Q: How does a binder grip a largely helical surface where greasy side chains lie among charged ones? It has to cover the former without stranding the latter away from water or a partner. The target here is an antitoxin VbhA domain-containing protein from Gammaproteobacteria, possibly a single domain of it, and the binder is a nanobody.

Target: MTDTSTEAHRRACEARTWLREGYVTEAKVAELMQRISDKRGCAAANELREEMRLQWKSRREWWEGAPL

Starting nanobody: EVQLVESGGGLVQPGGSLRLSCAASGFPFHFYYMSWVRQAPGKGLEWIGRIYYDGNTDYNPSLKSLVTISRDNSKNTLYLQMNSLRAEDTATYYCARSQSLLYDELAIWGQGTTVTVSS

Folding the sequences together gives this model.
Amino acid sequence: MTDTSTEAHRRACEARTWLREGYVTEAKVAELMQRISDKRGCAAANELREEMRLQWKSRREWWEGAPL
Amino acid sequence: EVQLVESGGGLVQPGGSLRLSCAASGFPFHFYYMSWVRQAPGKGLEWIGRIYYDGNTDYNPSLKSLVTISRDNSKNTLYLQMNSLRAEDTATYYCARSQSLLYDELAIWGQGTTVTVSS
């Protein structure tokens, strides 16, 4: 049992950083996913995308002034 | 241009099997969750299931024993395998994609393919 809050926190922080940097449109997210896939592999890109989706869905809880 | 095109529908006898295909183009298919939805004549939409980017699936519990969703990311194709078909499975079957990479809501739909289960 090694599901640590540190890894979950790191993934959330990474996703939030990309979202705050403006990666919130279809074109920008698709471009980011391709870039991450090229550098870190498809699994990493999909994991980041999934985390970005979750953080985007809950953005009002952590992102003051979040886009609608 | 984002497109989803279903195929494989037709007439099948009760107890038969059928595999539907959904050809996707115009978007990076392998990043998206994909869904199947059906609509029987005169009825509302019924969600069948969803397949994640990694092949994991969620199914409508009432249909889980009848269907299997799969995907082939190298061919940009989504599949619905249906077994032990019954007359009540007669419907138009749609594949659907979420609105965007960050949104879950289904917004891009294919034209549908019609399955008729009749002896």

A: Each mutant is compared with the reference, the best design so far. The structures, and every verdict on whether a swap strengthens, weakens or maintains binding, come from computation rather than measurement. Numbering runs sequentially along each chain, with no antibody scheme.

Q: What does Asp104 to Ile do in the binder's CDR3 loop?

A: Asp104 rests against target Arg53 and forms salt bridges with it and Lys57. Predicted affinity is lower, and the mutant has no reliable pose. Ile cannot pair with those positive charges, which probably explains the loss.

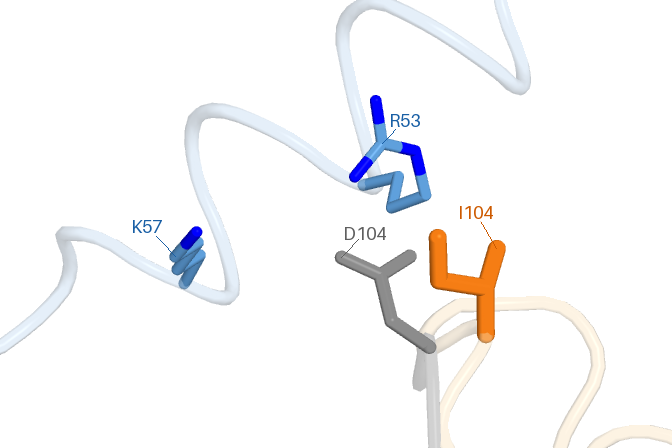
Asp104 to Ile, with the old side chain in gray, the new one in orange, and target Arg53 and Lys57 in blue. The close-ups each come from a single predicted structure, whose polar contacts are dashed; the discussion ignores those that don't recur across predictions.

Q: And Leu102 to Trp, in the same loop?

A: Leu102 nestles among the target's Val24, Val29, Met52 and Trp56. Computed binding goes down. Where Trp would sit is uncertain, but its double ring may be too bulky for this hydrophobic patch.

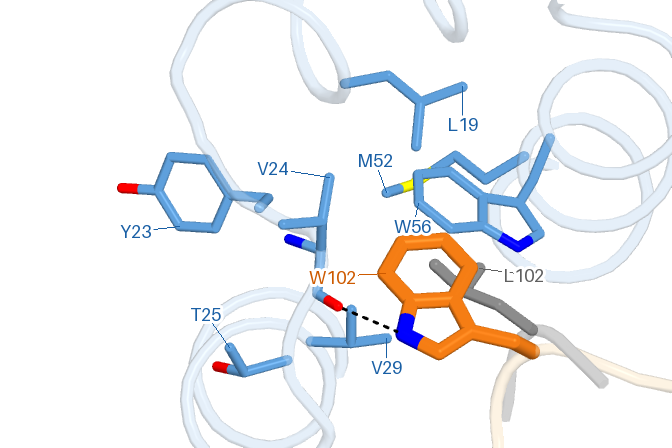
Leu102 to Trp, with target Val24, Val29, Met52 and Trp56.

Q: What about Tyr53 to Gln, in CDR2?

A: Tyr53 lies against target Asn46. The swap is a predicted loss, with no dependable placement. Gln can form hydrogen bonds, but it may be a poor substitute for a broad, flat ring.

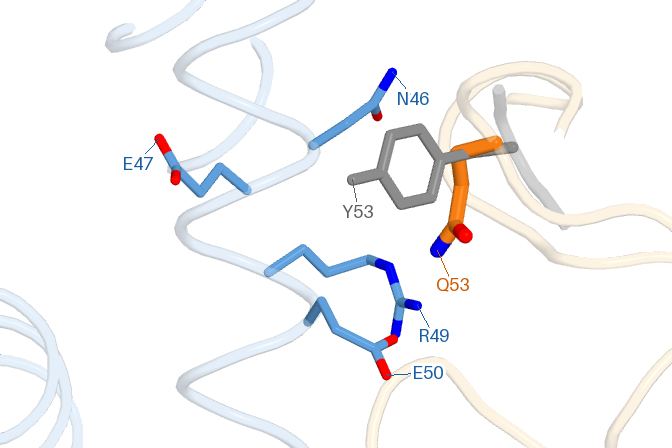
Tyr53 to Gln near target Asn46, Glu47, Arg49 and Glu50.

Q: How does Ser100 to Glu fare in CDR3?

A: Ser100 only grazes target Glu26. This swap is expected to reduce affinity. The new contacts are unresolved, though repulsion between neighboring carboxylates is a plausible cause.

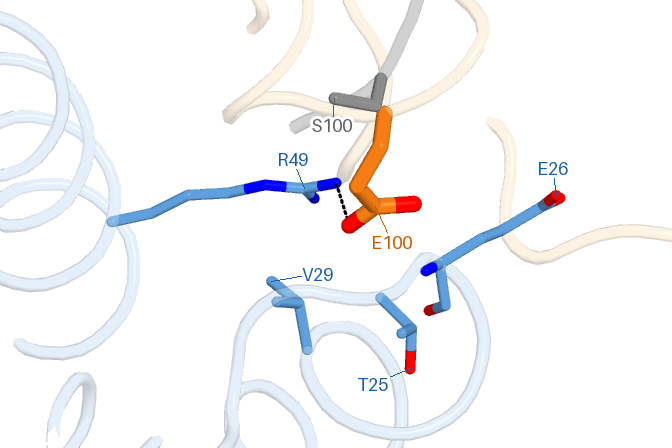
Ser100 to Glu beside target Thr25, Glu26, Val29 and Arg49.

Q: Suppose binder Tyr53 goes to Arg?

A: That replaces the ring lying on target Asn46, and predicted affinity falls. No clear pose emerges. As with Gln, a flexible polar chain seems not to reproduce the ring's packing.

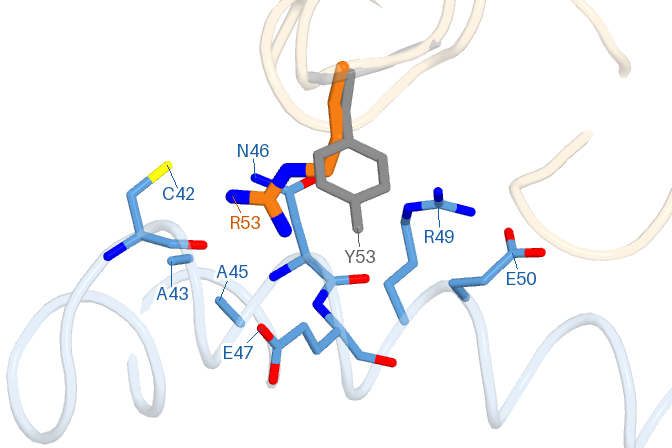
Tyr53 to Arg, overlaid on the reference pose near target Asn46, Arg49 and Glu50.

Q: In CDR1, what comes of Phe31 to Ser?

A: Phe31 presses on target Met33 and Asn46, and its backbone hydrogen-bonds to Arg49. The result is a predicted loss, without a trustworthy structure. Ser is presumably too small and polar to cover the methionine.

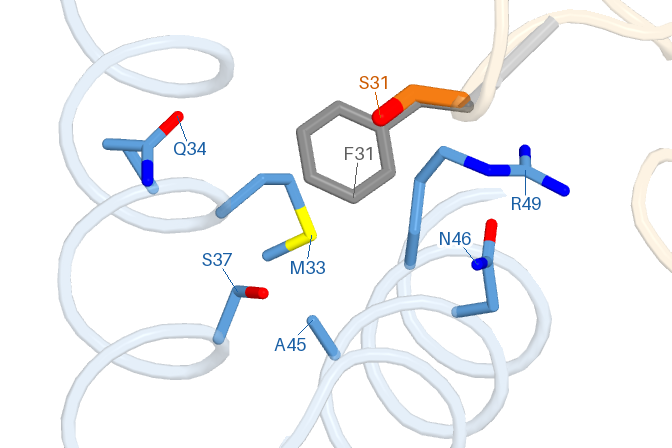
Phe31 to Ser, superimposed on the reference pose with target Met33, Asn46 and Arg49.

Q: And next door, Tyr32 to Lys?

A: Tyr32 makes a hydrogen bond to target Glu26. Computed binding drops, and Lys cannot be placed with confidence. Although its charge complements glutamate, the contact may depend on the reach and rigidity of tyrosine.

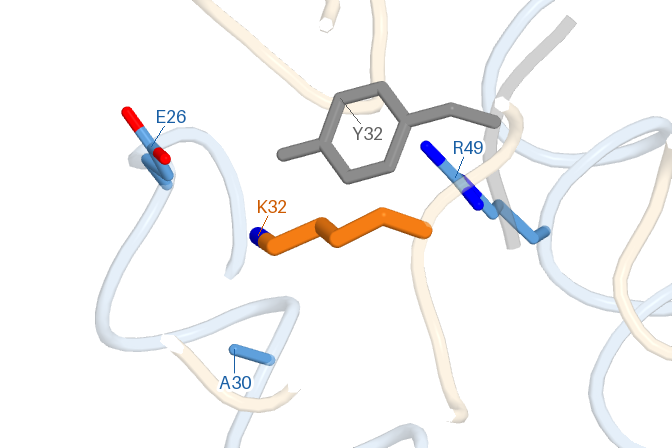
Tyr32 to Lys, with target Glu26, Ala30 and Arg49.

Q: What if the binder swap is Phe31 to Leu?

A: The ring against target Met33 and Asn46 gives way to a branched chain, and predicted affinity is lower. The pose is uncertain, but the result suggests that hydrophobicity alone is insufficient here and that shape matters too.

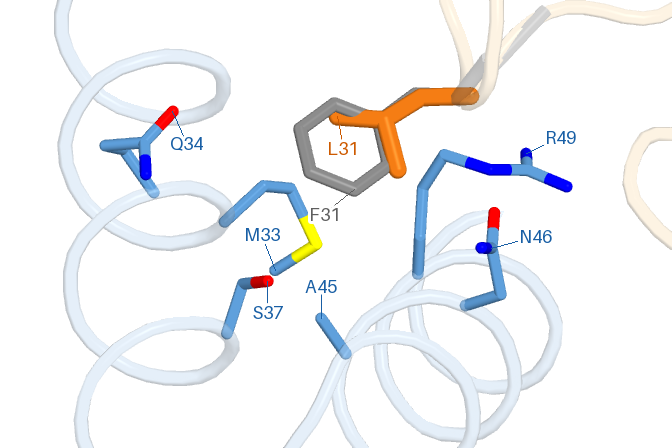
Phe31 to Leu, laid onto the reference pose beside target Met33, Gln34 and Asn46.

Q: How about Leu101 to Ile, in CDR3?

A: Leu101 fits against target Glu26, Val29, Ala30 and Arg49, with backbone hydrogen bonds to Glu26 and Arg49. The swap is expected to reduce affinity and yields no convincing pose. Ile branches closer to the backbone, which could disturb both the packing and those bonds.

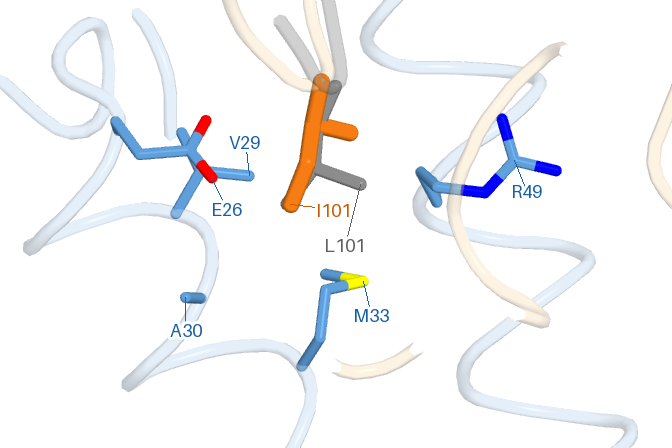
Leu101 to Ile among target Glu26, Val29, Ala30 and Arg49.

Q: What happens with binder Phe31 to Gln?

A: Giving up the ring on target Met33 and Asn46 brings a predicted loss. The mutant's contacts remain unclear. Gln has length, but its amide is probably a poorer partner for methionine than a phenyl ring is.

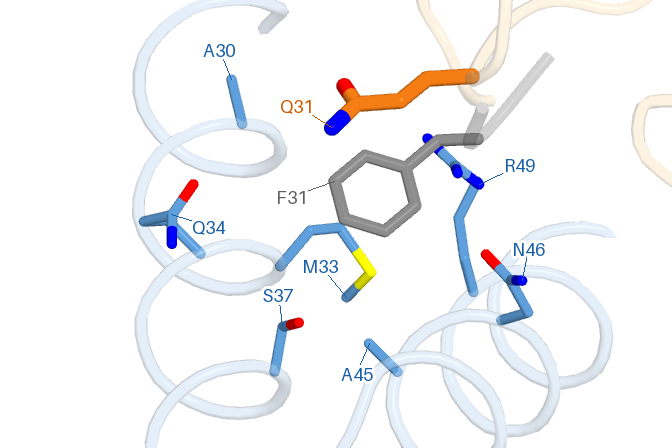
Phe31 to Gln, with target Met33, Gln34, Ser37 and Asn46.

Q: And Tyr103 to Phe, in CDR3?

A: Tyr103 both leans on target Trp56 and hydrogen-bonds to it. Computed binding goes down, with no settled pose. Only the hydroxyl is removed, so a wholly nonpolar side chain may suit this spot poorly.

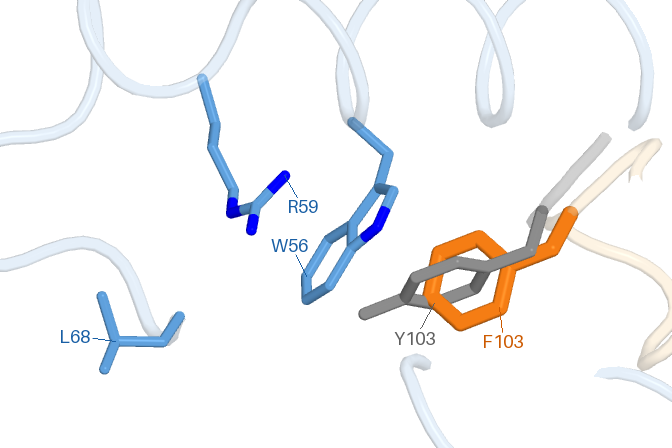
Tyr103 to Phe near target Trp56, Arg59 and Leu68.

Q: What does binder Leu101 to Val give?

A: It shortens the side chain lodged against target Glu26, Val29, Ala30 and Arg49. Predicted affinity is lower, and the geometry is in doubt. Val shares Ile's early branching, so both results hint that leucine's particular shape matters.

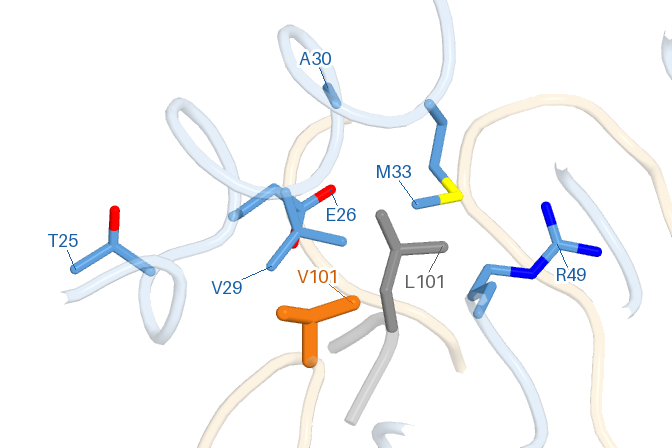
Leu101 to Val, with target Glu26, Val29, Ala30 and Met33.

Q: What about Arg97 to Tyr, at the base of CDR3?

A: Arg97 makes only glancing contact with target Glu26. The mutant is a predicted loss and cannot be positioned reliably. So faint a contact explains little, though Arg might attract the glutamate from a distance or support the loop.

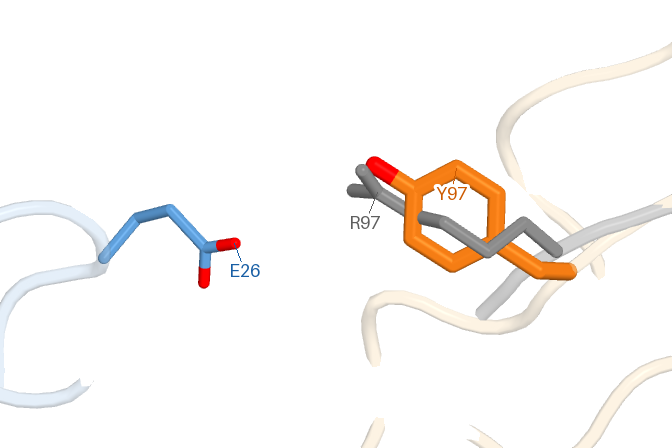
Arg97 to Tyr, overlaid on the reference pose beside target Glu26.

Q: How does binder Tyr103 to Ser turn out?

A: It removes the ring that touches and hydrogen-bonds to target Trp56. Predicted affinity is higher, and this mutant becomes the reference. Ser103 merely brushes target Arg53, and binder Asp104 stops packing against that arginine, so the contacts do not explain the gain. Taken with the Phe result, it may mean that a small polar residue is easier to accommodate here than a ring, especially a ring without a hydroxyl.

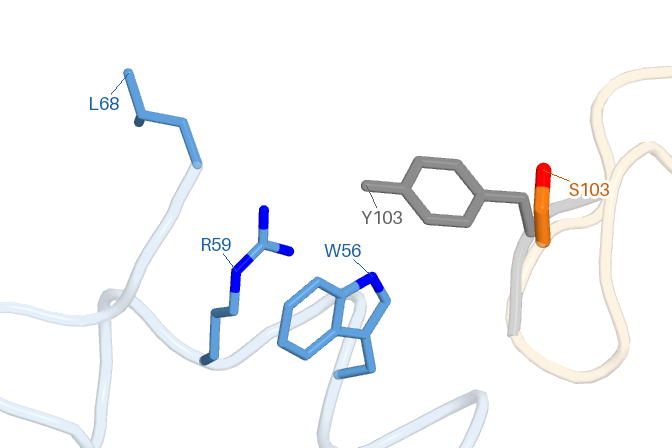
Tyr103 to Ser, with target Trp56, Arg59 and Leu68.

Q: With Ser103 carried forward, what does binder Tyr32 to Phe do?

A: Tyr32 still hydrogen-bonds to target Glu26 in this reference. The predicted loss is large, and no credible pose is found. Since Phe differs only in lacking the hydroxyl, that hydrogen bond is likely an important anchor.

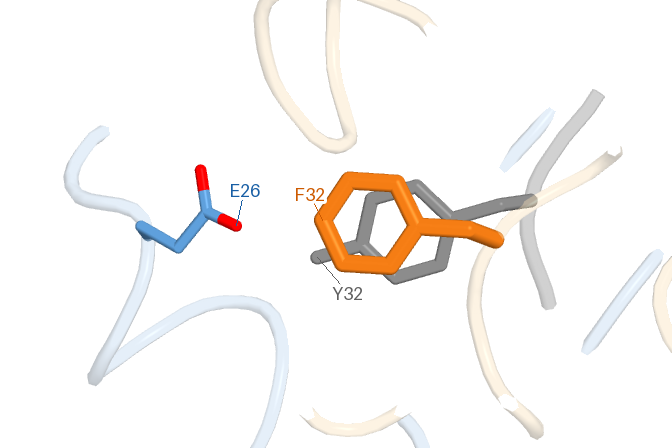
Tyr32 to Phe beside target Glu26.

Q: And binder Phe31 to Tyr?

A: Phe31 now contacts target Met33, Gln34, Ser37 and Ala45, keeping its backbone bond to Arg49. Computed binding declines, leaving the new ring's position uncertain. An added hydroxyl may crowd the site or be costly to bury.

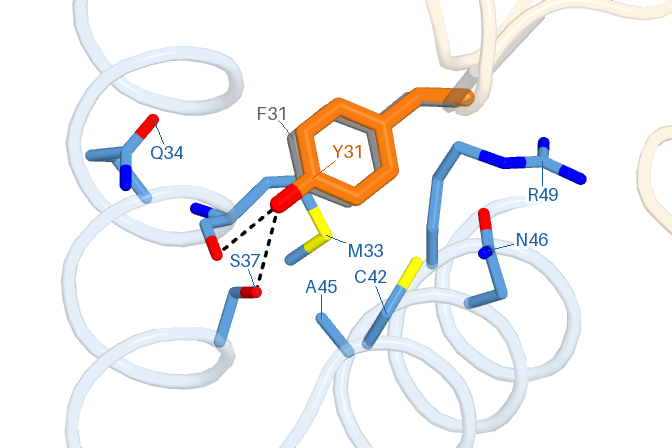
Phe31 to Tyr among target Met33, Gln34, Ser37 and Ala45.

Q: What follows from Tyr33 to Trp, in CDR1?

A: In the starting design, Tyr33 hydrogen-bonds to target Arg49 and Glu50 and lies against Arg49 and Arg53, but in the current reference it just skims Arg53. The swap is expected to reduce affinity. There is no firm pose to inspect, though the larger ring may simply lack room.

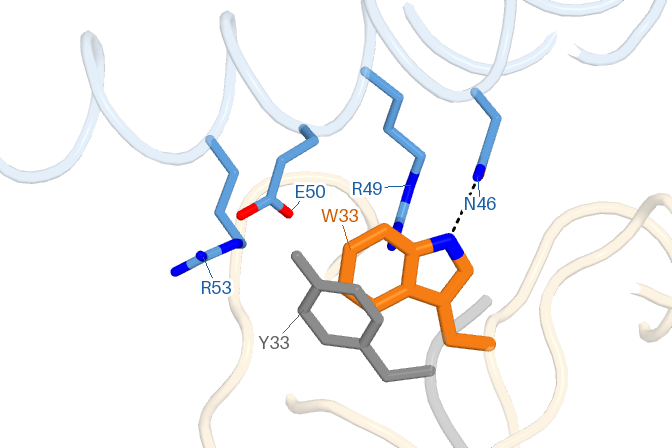
Tyr33 to Trp near target Asn46, Arg49, Glu50 and Arg53.

Q: How about binder Tyr32 to Val?

A: This takes away a hydrogen-bond partner of target Glu26, and predicted affinity is lower. Its placement is unresolved, but Val has neither the reach nor the hydroxyl, which fits the reading of Lys and Phe at this position.

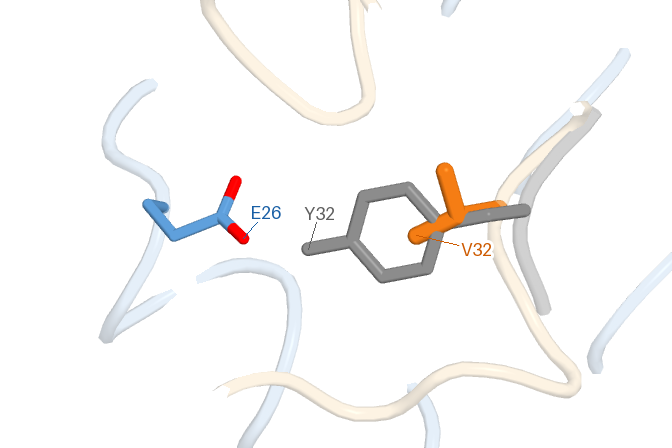
Tyr32 to Val, with target Glu26.

Q: And binder Tyr33 to Pro?

A: Tyr33 has only that marginal contact with target Arg53. Computed binding goes up sharply, and the mutant becomes the reference. Pro33 sits against target Arg49. Elsewhere, binder Phe31 gains contact with target Ala30, and binder Tyr52 settles onto target Asn46 and Glu50. The backbone bond from Phe31 to target Arg49 disappears, as does the salt bridge from binder Asp104 to target Lys57.

Proline is compact and restricts the backbone, so it may shape CDR1 while letting CDR2 approach more closely. That would also fit the predicted loss with bulky Trp.

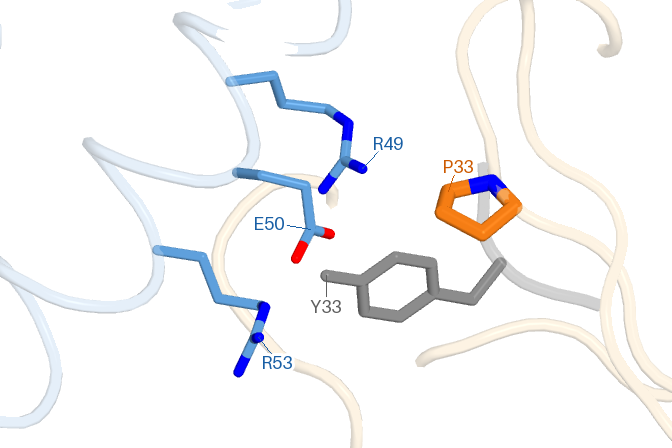
Tyr33 to Pro beside target Arg49, Glu50 and Arg53.

Q: Which design is best overall?

A: The one combining Tyr103 to Ser with Tyr33 to Pro. Its predicted affinity is far higher than that of the starting nanobody, and its interface is modelled with confidence.

Final nanobody: EVQLVESGGGLVQPGGSLRLSCAASGFPFHFYPMSWVRQAPGKGLEWIGRIYYDGNTDYNPSLKSLVTISRDNSKNTLYLQMNSLRAEDTATYYCARSQSLLSDELAIWGQGTTVTVSS

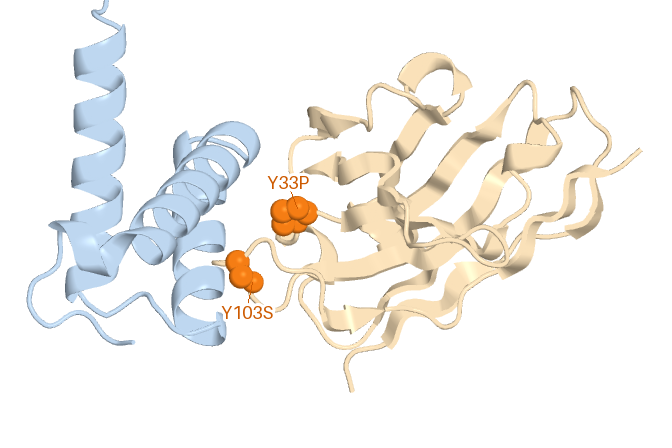
The whole final complex, with the target in pale blue, the binder in pale orange, and binder Pro33 and Ser103 as orange spheres.

Q: So what does this target want from a binder?

A: The predictions favor closely fitted hydrophobic side chains flanked by specific polar contacts. In CDR3, that means Leu101 against target Val29 and Ala30, with its backbone bonded to Glu26 and Arg49, and Leu102 in the patch formed by target Val24, Val29, Met52 and Trp56. Binder position 103 does best with a small polar Ser, while Asp104 supplies a negative charge for target Arg53.

In CDR1, they favor the plain ring of Phe31 over target Ala30, Met33 and Gln34, the hydroxyl of Tyr32 for target Glu26, and a compact Pro33 against target Arg49.

In CDR2, aromatic Tyr53 is preferred to Gln or Arg. In the final model it covers target Met33, Ser37, Cys42 and Ala45 and hydrogen-bonds to Ser37. Binder Tyr52 meets target Asn46 and Glu50, and binder Asp54 meets target Cys42 and Ala43, although no swap tests either position.

Q: And what should a binder avoid?

A: The predictions most strongly disfavor removing the hydroxyl from binder Tyr32. They also argue against early branching at 101, Trp at 33 or 102, Phe at 103, an acid at 100 beside target Glu26, and giving up Phe31, Arg97 or Asp104. Those mutants lack reliable poses, so the reasons remain inferences. Still, even conservative swaps can lower predicted affinity here, and side-chain shape appears to count as much as chemical class.